# Mutating a minibinder against an Up-regulated in Daf-2 domain-containing protein

The target was an Up-regulated in Daf-2 domain-containing protein from Pseudoalteromonas.

Target sequence: MSKGNLNVSITNLTGETIYDVSFLHNYKNDAYNEGRTATIEKGETIGVGEVTFWTESENDAANFWWVQFEHFETYYASQLGKFNCELTIDDKTSDGAVRIIVTLDEMTVTPPVSDPKSTKIKATKR

Starting binder: SEEEYYEIVRKFFDEQIEKAKGRVLNMADLAKDFKAFAKENGYTKEERSVMWDILQDLFEEYLV

All structures and binding effects here were computed, not measured, so read each as a prediction.

## Trial 1: p.Phe34His + p.Ser49Ala

In the starting binder, the first reference, Phe34 in helix 2 had no steady target contact, while Ser49 in helix 3 rested against target Asn29. With both mutations in place, the binder was predicted to underperform the reference and was discarded. His34 also made no steady contact, and Ala49 only grazed Asn29. That loosening may have mattered, but the pair could not separate the causes.

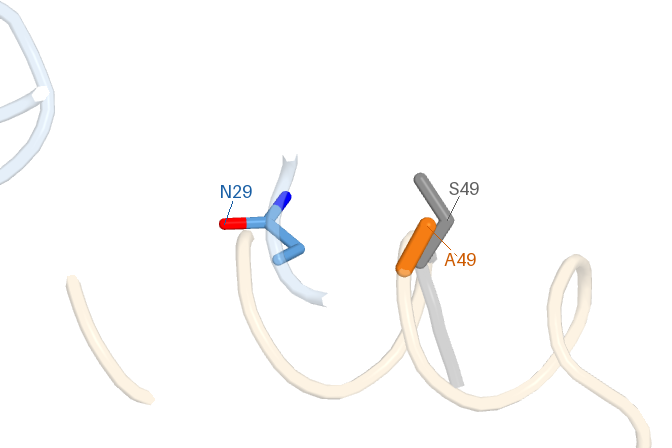
p.Ser49Ala near target Asn29, with the old binder laid onto the new pose; close-ups show old side chains gray, new ones orange and target residues blue. In every panel, a dashed line is a polar contact in that particular model; only those that persist from model to model count as bonds in the text.

## Trial 2: p.Phe34His

Binder Phe34, with no steady target partner, was now changed alone. The variant's estimated affinity was close to the reference's, and it was not kept. His34 stayed off the interface. Binder Ala31 gained packing on target Leu24, while contacts with target Asn26 and Leu80 thinned. This pointed toward p.Ser49Ala as the likelier liability in trial 1.

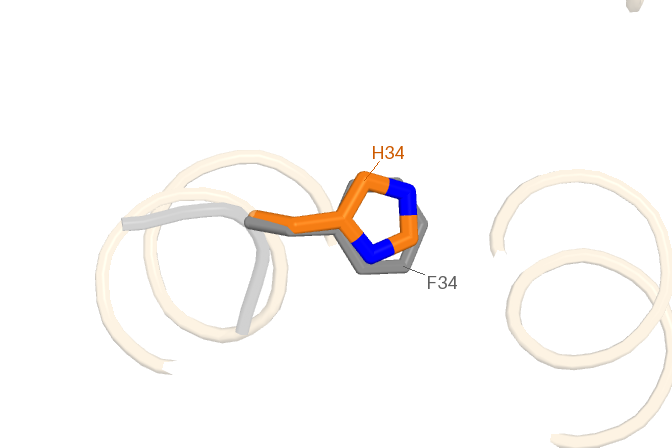
p.Phe34His, with the old binder laid onto the new pose and no target residue close enough to draw.

## Trial 3: p.Tyr62Glu

Binder Tyr62, late in helix 3, lay against target Arg126 and formed a backbone hydrogen bond with it. The predicted annotation was affinity-neutral, and the reference stood. Glu62 lost both interactions and merely brushed target Lys125, suggesting that this contact at the target's chain end was dispensable.

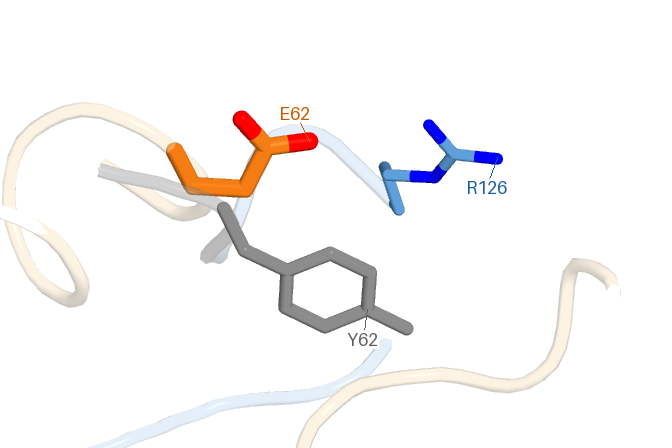
p.Tyr62Glu beside target Arg126.

## Trial 4: p.Lys32Arg + p.Lys45Glu

Binder Lys32 in helix 2 packed against target Glu34, and Lys45 in helix 3 skimmed target Asp30. With these mutations, binding was expected to stay about the same, and neither was retained. Arg32 made a backbone hydrogen bond with target Tyr32 but approached the like-charged target Arg36, so gain and repulsion may have cancelled. Glu45 only brushed target Asn29.

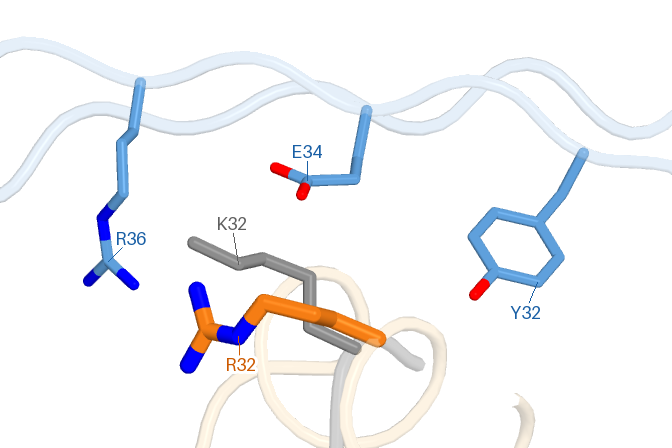
p.Lys32Arg among target Tyr32, Glu34 and Arg36.

## Trial 5: p.Ala28His + p.Lys35Ile

In helix 2, binder Ala28 sat against target Glu34, and Lys35 against target Tyr32. The mutated binder was predicted to fall far short of the reference and was dropped. No reliable bound arrangement emerged. Histidine may have crowded a space suited to alanine, although the branched isoleucine could also have been responsible.

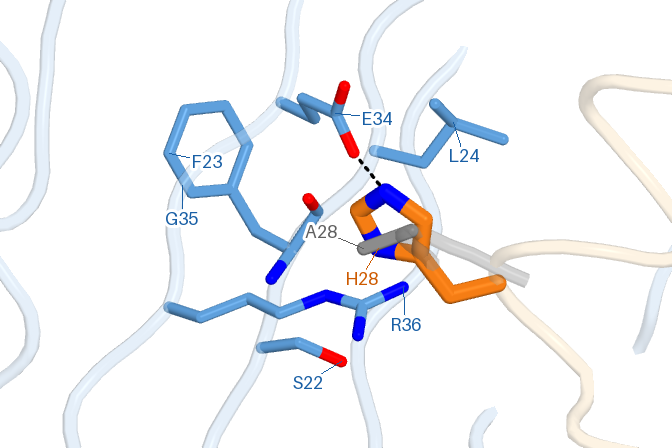
p.Ala28His with target Ser22, Leu24, Glu34 and Arg36 among its neighbors.

## Trial 6: p.Lys35Tyr + p.Glu60Tyr

Binder Lys35 leaned on target Tyr32, and Glu60 in helix 3 hydrogen-bonded to the backbone of target Leu80. Estimated affinity remained near that of the reference, which stayed. Tyr35 packed on target Asp30 and Tyr32 and hydrogen-bonded to target Asn26 and the Asn29 backbone. Tyr60 traded its hydrogen bond for packing on Leu80, which binder Gln56 stopped touching. Both rings seemed to fit, without net benefit.

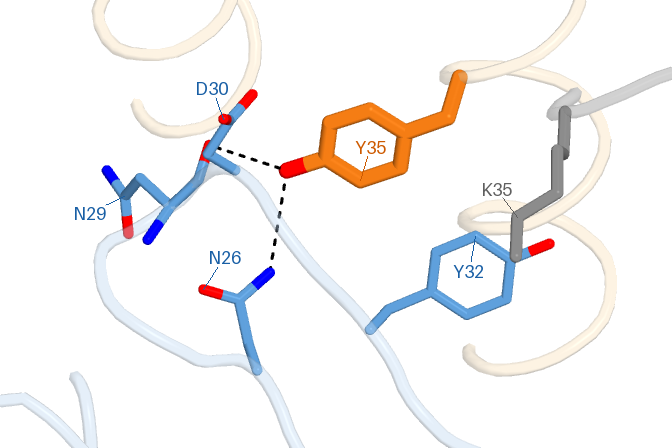
p.Lys35Tyr with target Asn26, Asn29, Asp30 and Tyr32.

## Trial 7: p.Glu7Ala + p.Phe34His + p.Val64Ala

Binder Glu7 in helix 1 and Phe34 had no steady target contacts, while the terminal Val64 grazed target Lys125. The computed annotation was affinity-enhancing, and this variant became the reference. The new side chains engaged the target no more than the old, so contacts did not explain the gain. Alanine's preference for helices might have helped, but no single mutation could be credited.

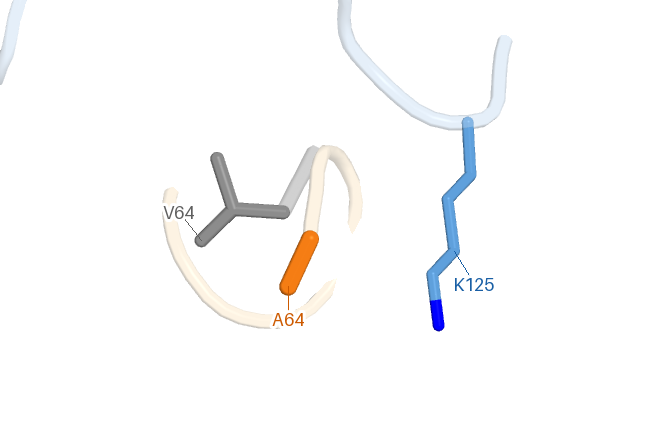
p.Val64Ala near target Lys125.

## Trial 8: p.Ser49Ala + p.Phe59Tyr + p.Ala64Val

Binder Ser49 now hydrogen-bonded to target Asn29 as well as packing on it. Phe59 in helix 3 lay against target Trp66 and Leu80, and Ala64 brushed target Lys125. With these mutations, binding was expected to weaken sharply, and the reference held.

Ala49 lost the hydrogen bond, while Val64 changed little. Tyr59 left Trp66 and hydrogen-bonded to target Gln68, which lost its bond to the backbone of binder Leu25. The added hydroxyl may have disrupted a useful arrangement, though its effect was not isolated.

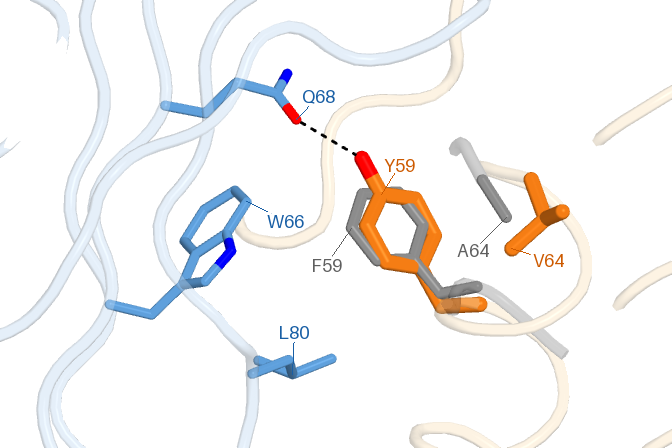
p.Phe59Tyr and p.Ala64Val, with target Trp66, Gln68 and Leu80.

## Trial 9: p.Ser49Ala

Binder Ser49, packed against and hydrogen-bonded to target Asn29, was changed alone. The resulting binder was predicted to underperform the reference and was set aside. Alanine has no hydroxyl to offer and scarcely reached Asn29, so in this background losing that contact probably accounted for the decline.

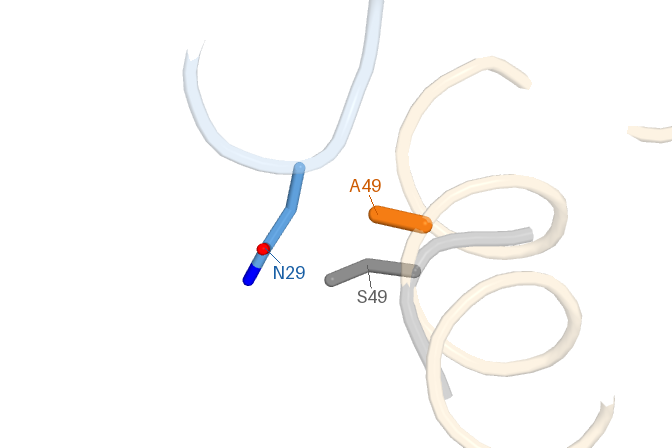
p.Ser49Ala beside target Asn29.

## Trial 10: p.Lys35Ala + p.Glu60Arg

Binder Lys35 rested on target Tyr32, while Glu60 packed on target Leu80 and hydrogen-bonded to its backbone. Affinity was estimated to be far below the reference's, and the pair was rejected. The complex could not be modeled with confidence. Alanine offers little surface to an aromatic ring, and arginine cannot accept hydrogen bonds as glutamate does; either could have hurt.

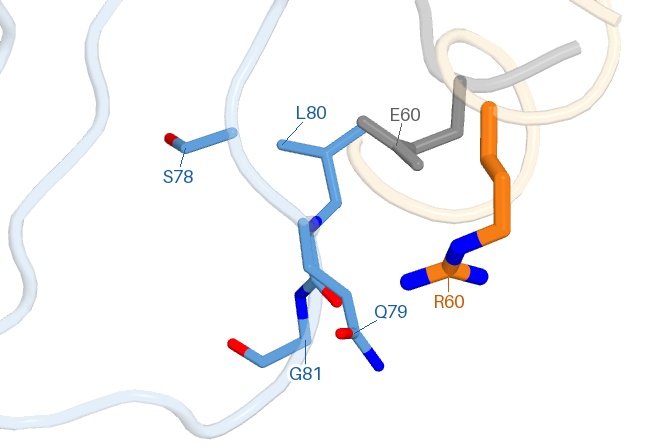
p.Glu60Arg near target Ser78, Gln79, Leu80 and Gly81.

## Trial 11: p.Asn26Ile + p.Lys35Gly

Binder Asn26, in the loop before helix 2, lightly touched target Asp20, Ser22, Arg36, Trp66 and Gln68. Binder Lys35 lay on target Tyr32. The predicted annotation was affinity-reducing, so the reference stayed. Ile26 packed on Gln68, but Gly35 made no steady contact, and binder Met27 and Glu60 lost interactions with target Leu80. Glycine may also have loosened the helix, though isoleucine's share was unknown.

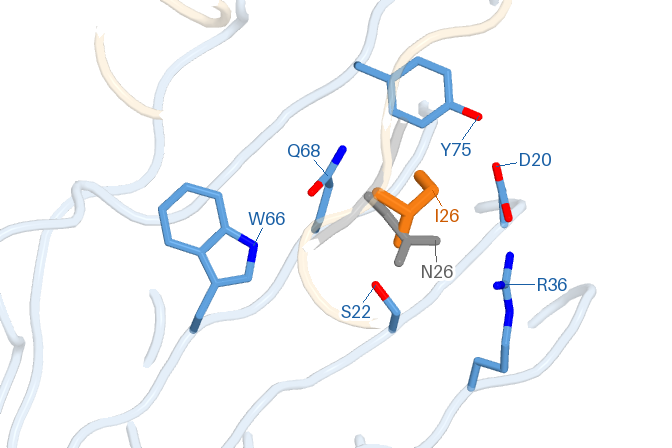
p.Asn26Ile among target Asp20, Ser22, Arg36, Trp66, Gln68 and Tyr75.

## Trial 12: p.Met27Gln

Binder Met27, early in helix 2, packed on target Trp66 and Leu80, as did binder Phe59. With glutamine there, binding was expected to weaken greatly, and the mutation was discarded.

Gln27 touched target Leu24, Trp66 and Gln68, with a backbone hydrogen bond to the last, but left Leu80. Binder Phe59 lost both partners, and Gln56 also left Leu80. A polar amide probably unsettled this hydrophobic cluster, and a new salt bridge from binder Asp53 to target Lys82 did not compensate.

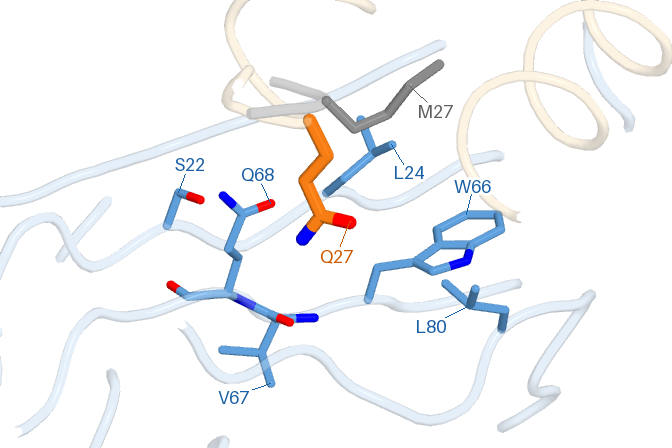
p.Met27Gln with target Leu24, Trp66, Gln68 and Leu80 among its neighbors.

## Trial 13: p.Asp53Lys

In the reference, binder Asp53 in helix 3 had no steady target partner. With lysine in place, the binder was predicted to outbind the reference and replaced it. Lys53 had no steady partner either, although binder Lys32 gained packing on target Tyr32. The benefit was presumably indirect, perhaps through overall charge or lysine's greater compatibility with a helix.

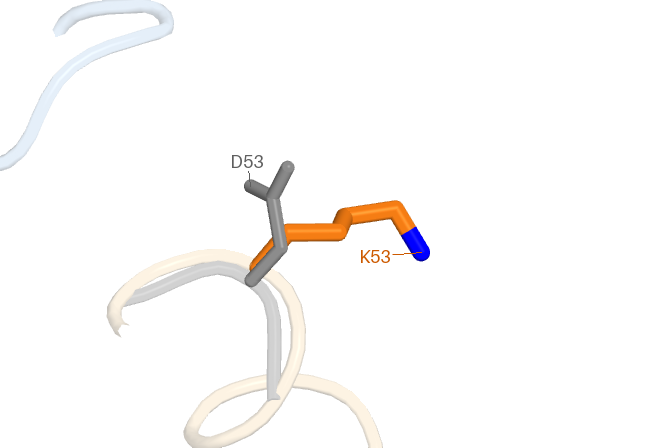
p.Asp53Lys, with no target residue close enough to draw.

## Trial 14: p.Asn26Leu + p.Ala28Trp + p.Glu60Val

Binder Asn26 skimmed target Ser22, Arg36, Trp66 and Gln68; Ala28 sat against target Glu34; and Glu60 packed on target Leu80 and bonded to its backbone. Estimated affinity fell far below the reference's, and nothing was kept. No dependable pose was found. As in trial 5, bulk at position 28 was a plausible culprit, but the accompanying mutations prevented a firm assignment.

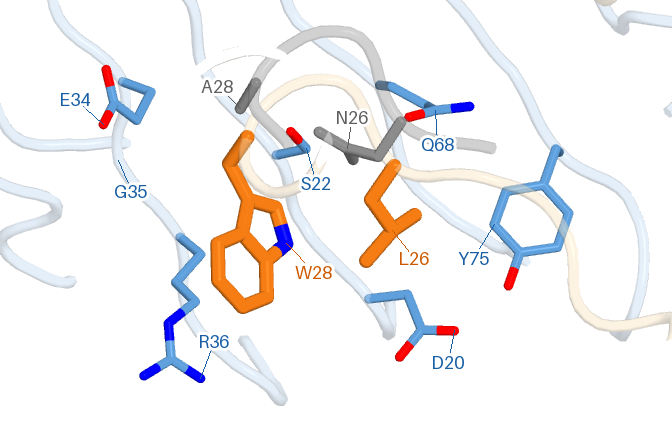
p.Ala28Trp and p.Asn26Leu, with nearby target residues including Ser22, Glu34, Arg36 and Gln68.

## Trial 15: p.Ala38Val + p.Phe59Tyr

Binder Ala38 in helix 2 made no steady target contact, whereas Phe59 packed on target Trp66 and Leu80. The computed annotation was strongly affinity-reducing, and the reference stood. Val38 stayed clear of the target. Tyr59 kept Leu80 but lost Trp66, and binder Leu25 again lost its backbone bond to target Gln68. This echo of trial 8 cast suspicion on tyrosine's hydroxyl.

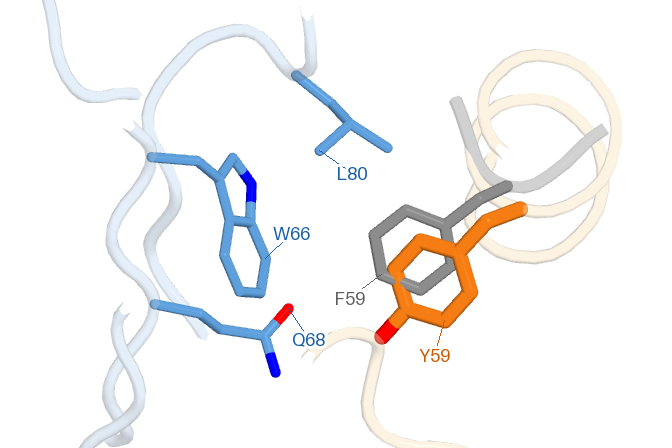
p.Phe59Tyr with target Trp66, Gln68 and Leu80.

## Trial 16: p.Ala38Val + p.Ser49Ala

Binder Ala38 had no steady target partner, and Ser49 by now only grazed target Asn29. With both mutations, binding was expected to strengthen, and the variant became the reference. Val38 brushed target Asp30, while Ala49 packed on Asn29.

Unlike in trial 9, serine had no hydrogen bond to lose, and alanine sat closer to the target. Position 49 therefore seemed to depend on its surroundings, although neither mutation was tested alone in this background.

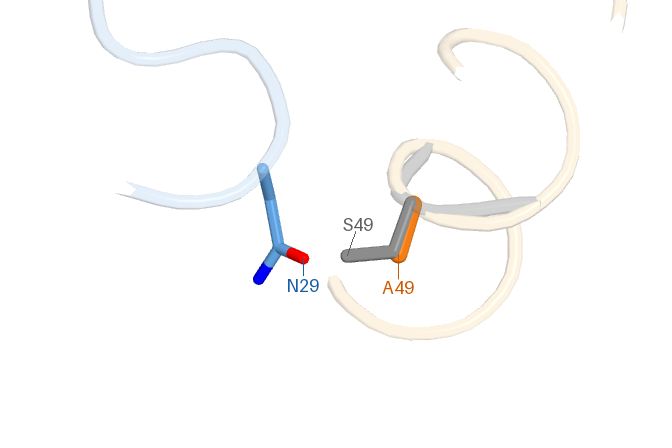
p.Ser49Ala next to target Asn29.

## Trial 17: p.Asn26Gln + p.Ala28Ser

Binder Asn26 lightly touched target Asp20, Ser22, Arg36, Trp66 and Gln68, while Ala28 packed on target Glu34 and Arg36. The mutated binder was predicted to trail the reference badly and was dropped.

Gln26 hydrogen-bonded to Asp20 and Ser22 and packed on Arg36, which Ser28 no longer packed against. Binder Lys32 lost its salt bridge to Glu34 and its packing on target Tyr32. The new polar contacts may have come at the cost of seating helix 2 properly.

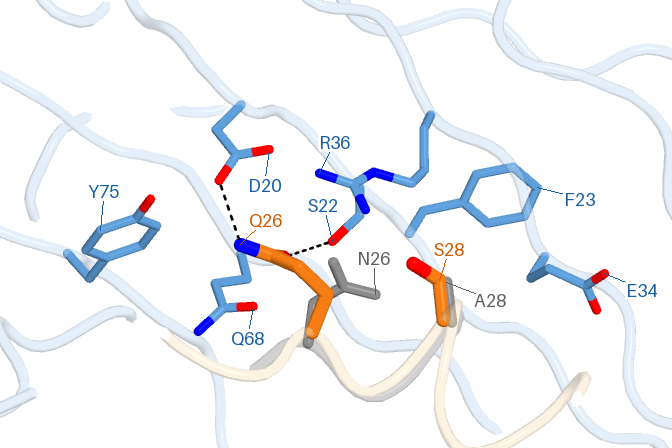
p.Ala28Ser and p.Asn26Gln, with nearby target residues including Asp20, Ser22, Glu34 and Arg36.

## Trial 18: p.Trp52Tyr + p.Ala64Gln

Binder Trp52 in helix 3 packed on target Asn26, Asn29 and Asp30, hydrogen-bonding to Asn26 and the Asn29 backbone. Binder Ala64 grazed target Lys125. Affinity was estimated to be much lower than the reference's, and the pair was rejected.

Tyr52 kept the bond to Asn26 but otherwise packed only on target Tyr32, and binder Arg48 lost its salt bridge to Asp30. Since Gln64 still just brushed Lys125, losing tryptophan's broad ring was the likelier cause.

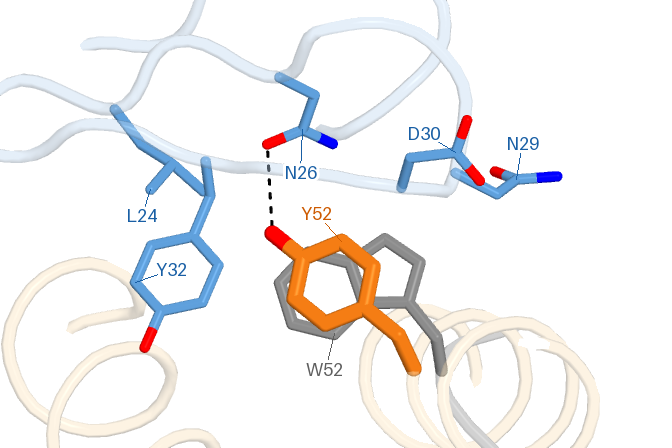
p.Trp52Tyr among target Leu24, Asn26, Asn29, Asp30 and Tyr32.

## Trial 19: p.Leu25Asn + p.Met27Leu

The backbone of binder loop residue Leu25 hydrogen-bonded to target Gln68, and binder Met27 packed on target Trp66 and Leu80. The predicted annotation was strongly affinity-reducing, leaving the reference unchanged.

Leu27 retained both partners and added target Leu24, but Asn25 barely reached Gln68. Binder Val24 left target Tyr75 and Arg126, and Ala28 left target Glu34. Either mutation might have displaced the loop, so hydrophobic contact at position 27 was evidently not enough.

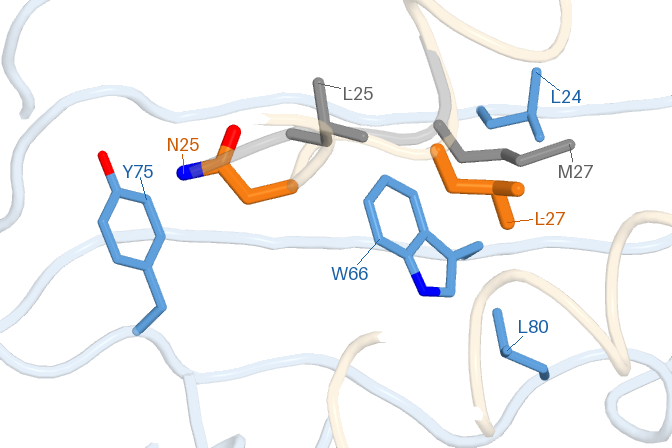
p.Met27Leu and p.Leu25Asn, with target Leu24, Trp66, Tyr75 and Leu80.

## The final design

The best design came from trial 16 and carried p.Glu7Ala + p.Phe34His + p.Ala38Val + p.Ser49Ala + p.Asp53Lys + p.Val64Ala. It was predicted to bind far better than the start, with a confidently modeled interface.

Final binder: SEEEYYAIVRKFFDEQIEKAKGRVLNMADLAKDHKAFVKENGYTKEERAVMWKILQDLFEEYLA

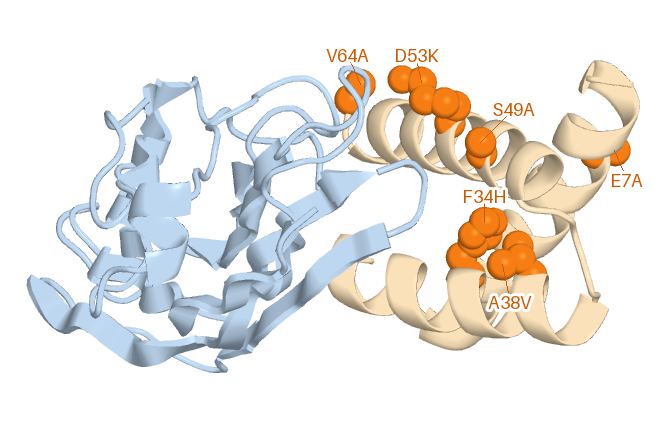
The final complex, with the target pale blue, the binder pale orange and side chains that differ from the start as orange spheres.

## What the predictions favor for this target

The predictions favored covering target Trp66 and Leu80 with hydrophobic side chains, binder Met27 and Phe59, alongside a backbone hydrogen bond from binder Leu25 to target Gln68. They also favored the broad, hydrogen-bonding ring of binder Trp52 against target Asn26, Asn29 and Asp30.

Between these anchors, the preferred binder kept a small Ala28 against target Glu34 and Arg36, and a long side chain at position 35 over target Tyr32, where tyrosine also seemed tolerated. Complementary charges paired binder Asp29, Lys32 and Arg48 with target Arg36, Glu34 and Asp30, respectively. Binder Glu60 bonded to the target Leu80 backbone, while the choice between serine and alanine at binder position 49 depended on context.

The models argued against glutamine at binder position 27 and, from combined mutations only, against tyrosine at 52 or 59, replacing Leu25, Asn26 or Ala28, and shortening Lys35. Extra hydrogen bonds did not rescue variants that lost established contacts. The predicted gains came from leaving the anchors intact while changing positions at or beyond the edge of the interface.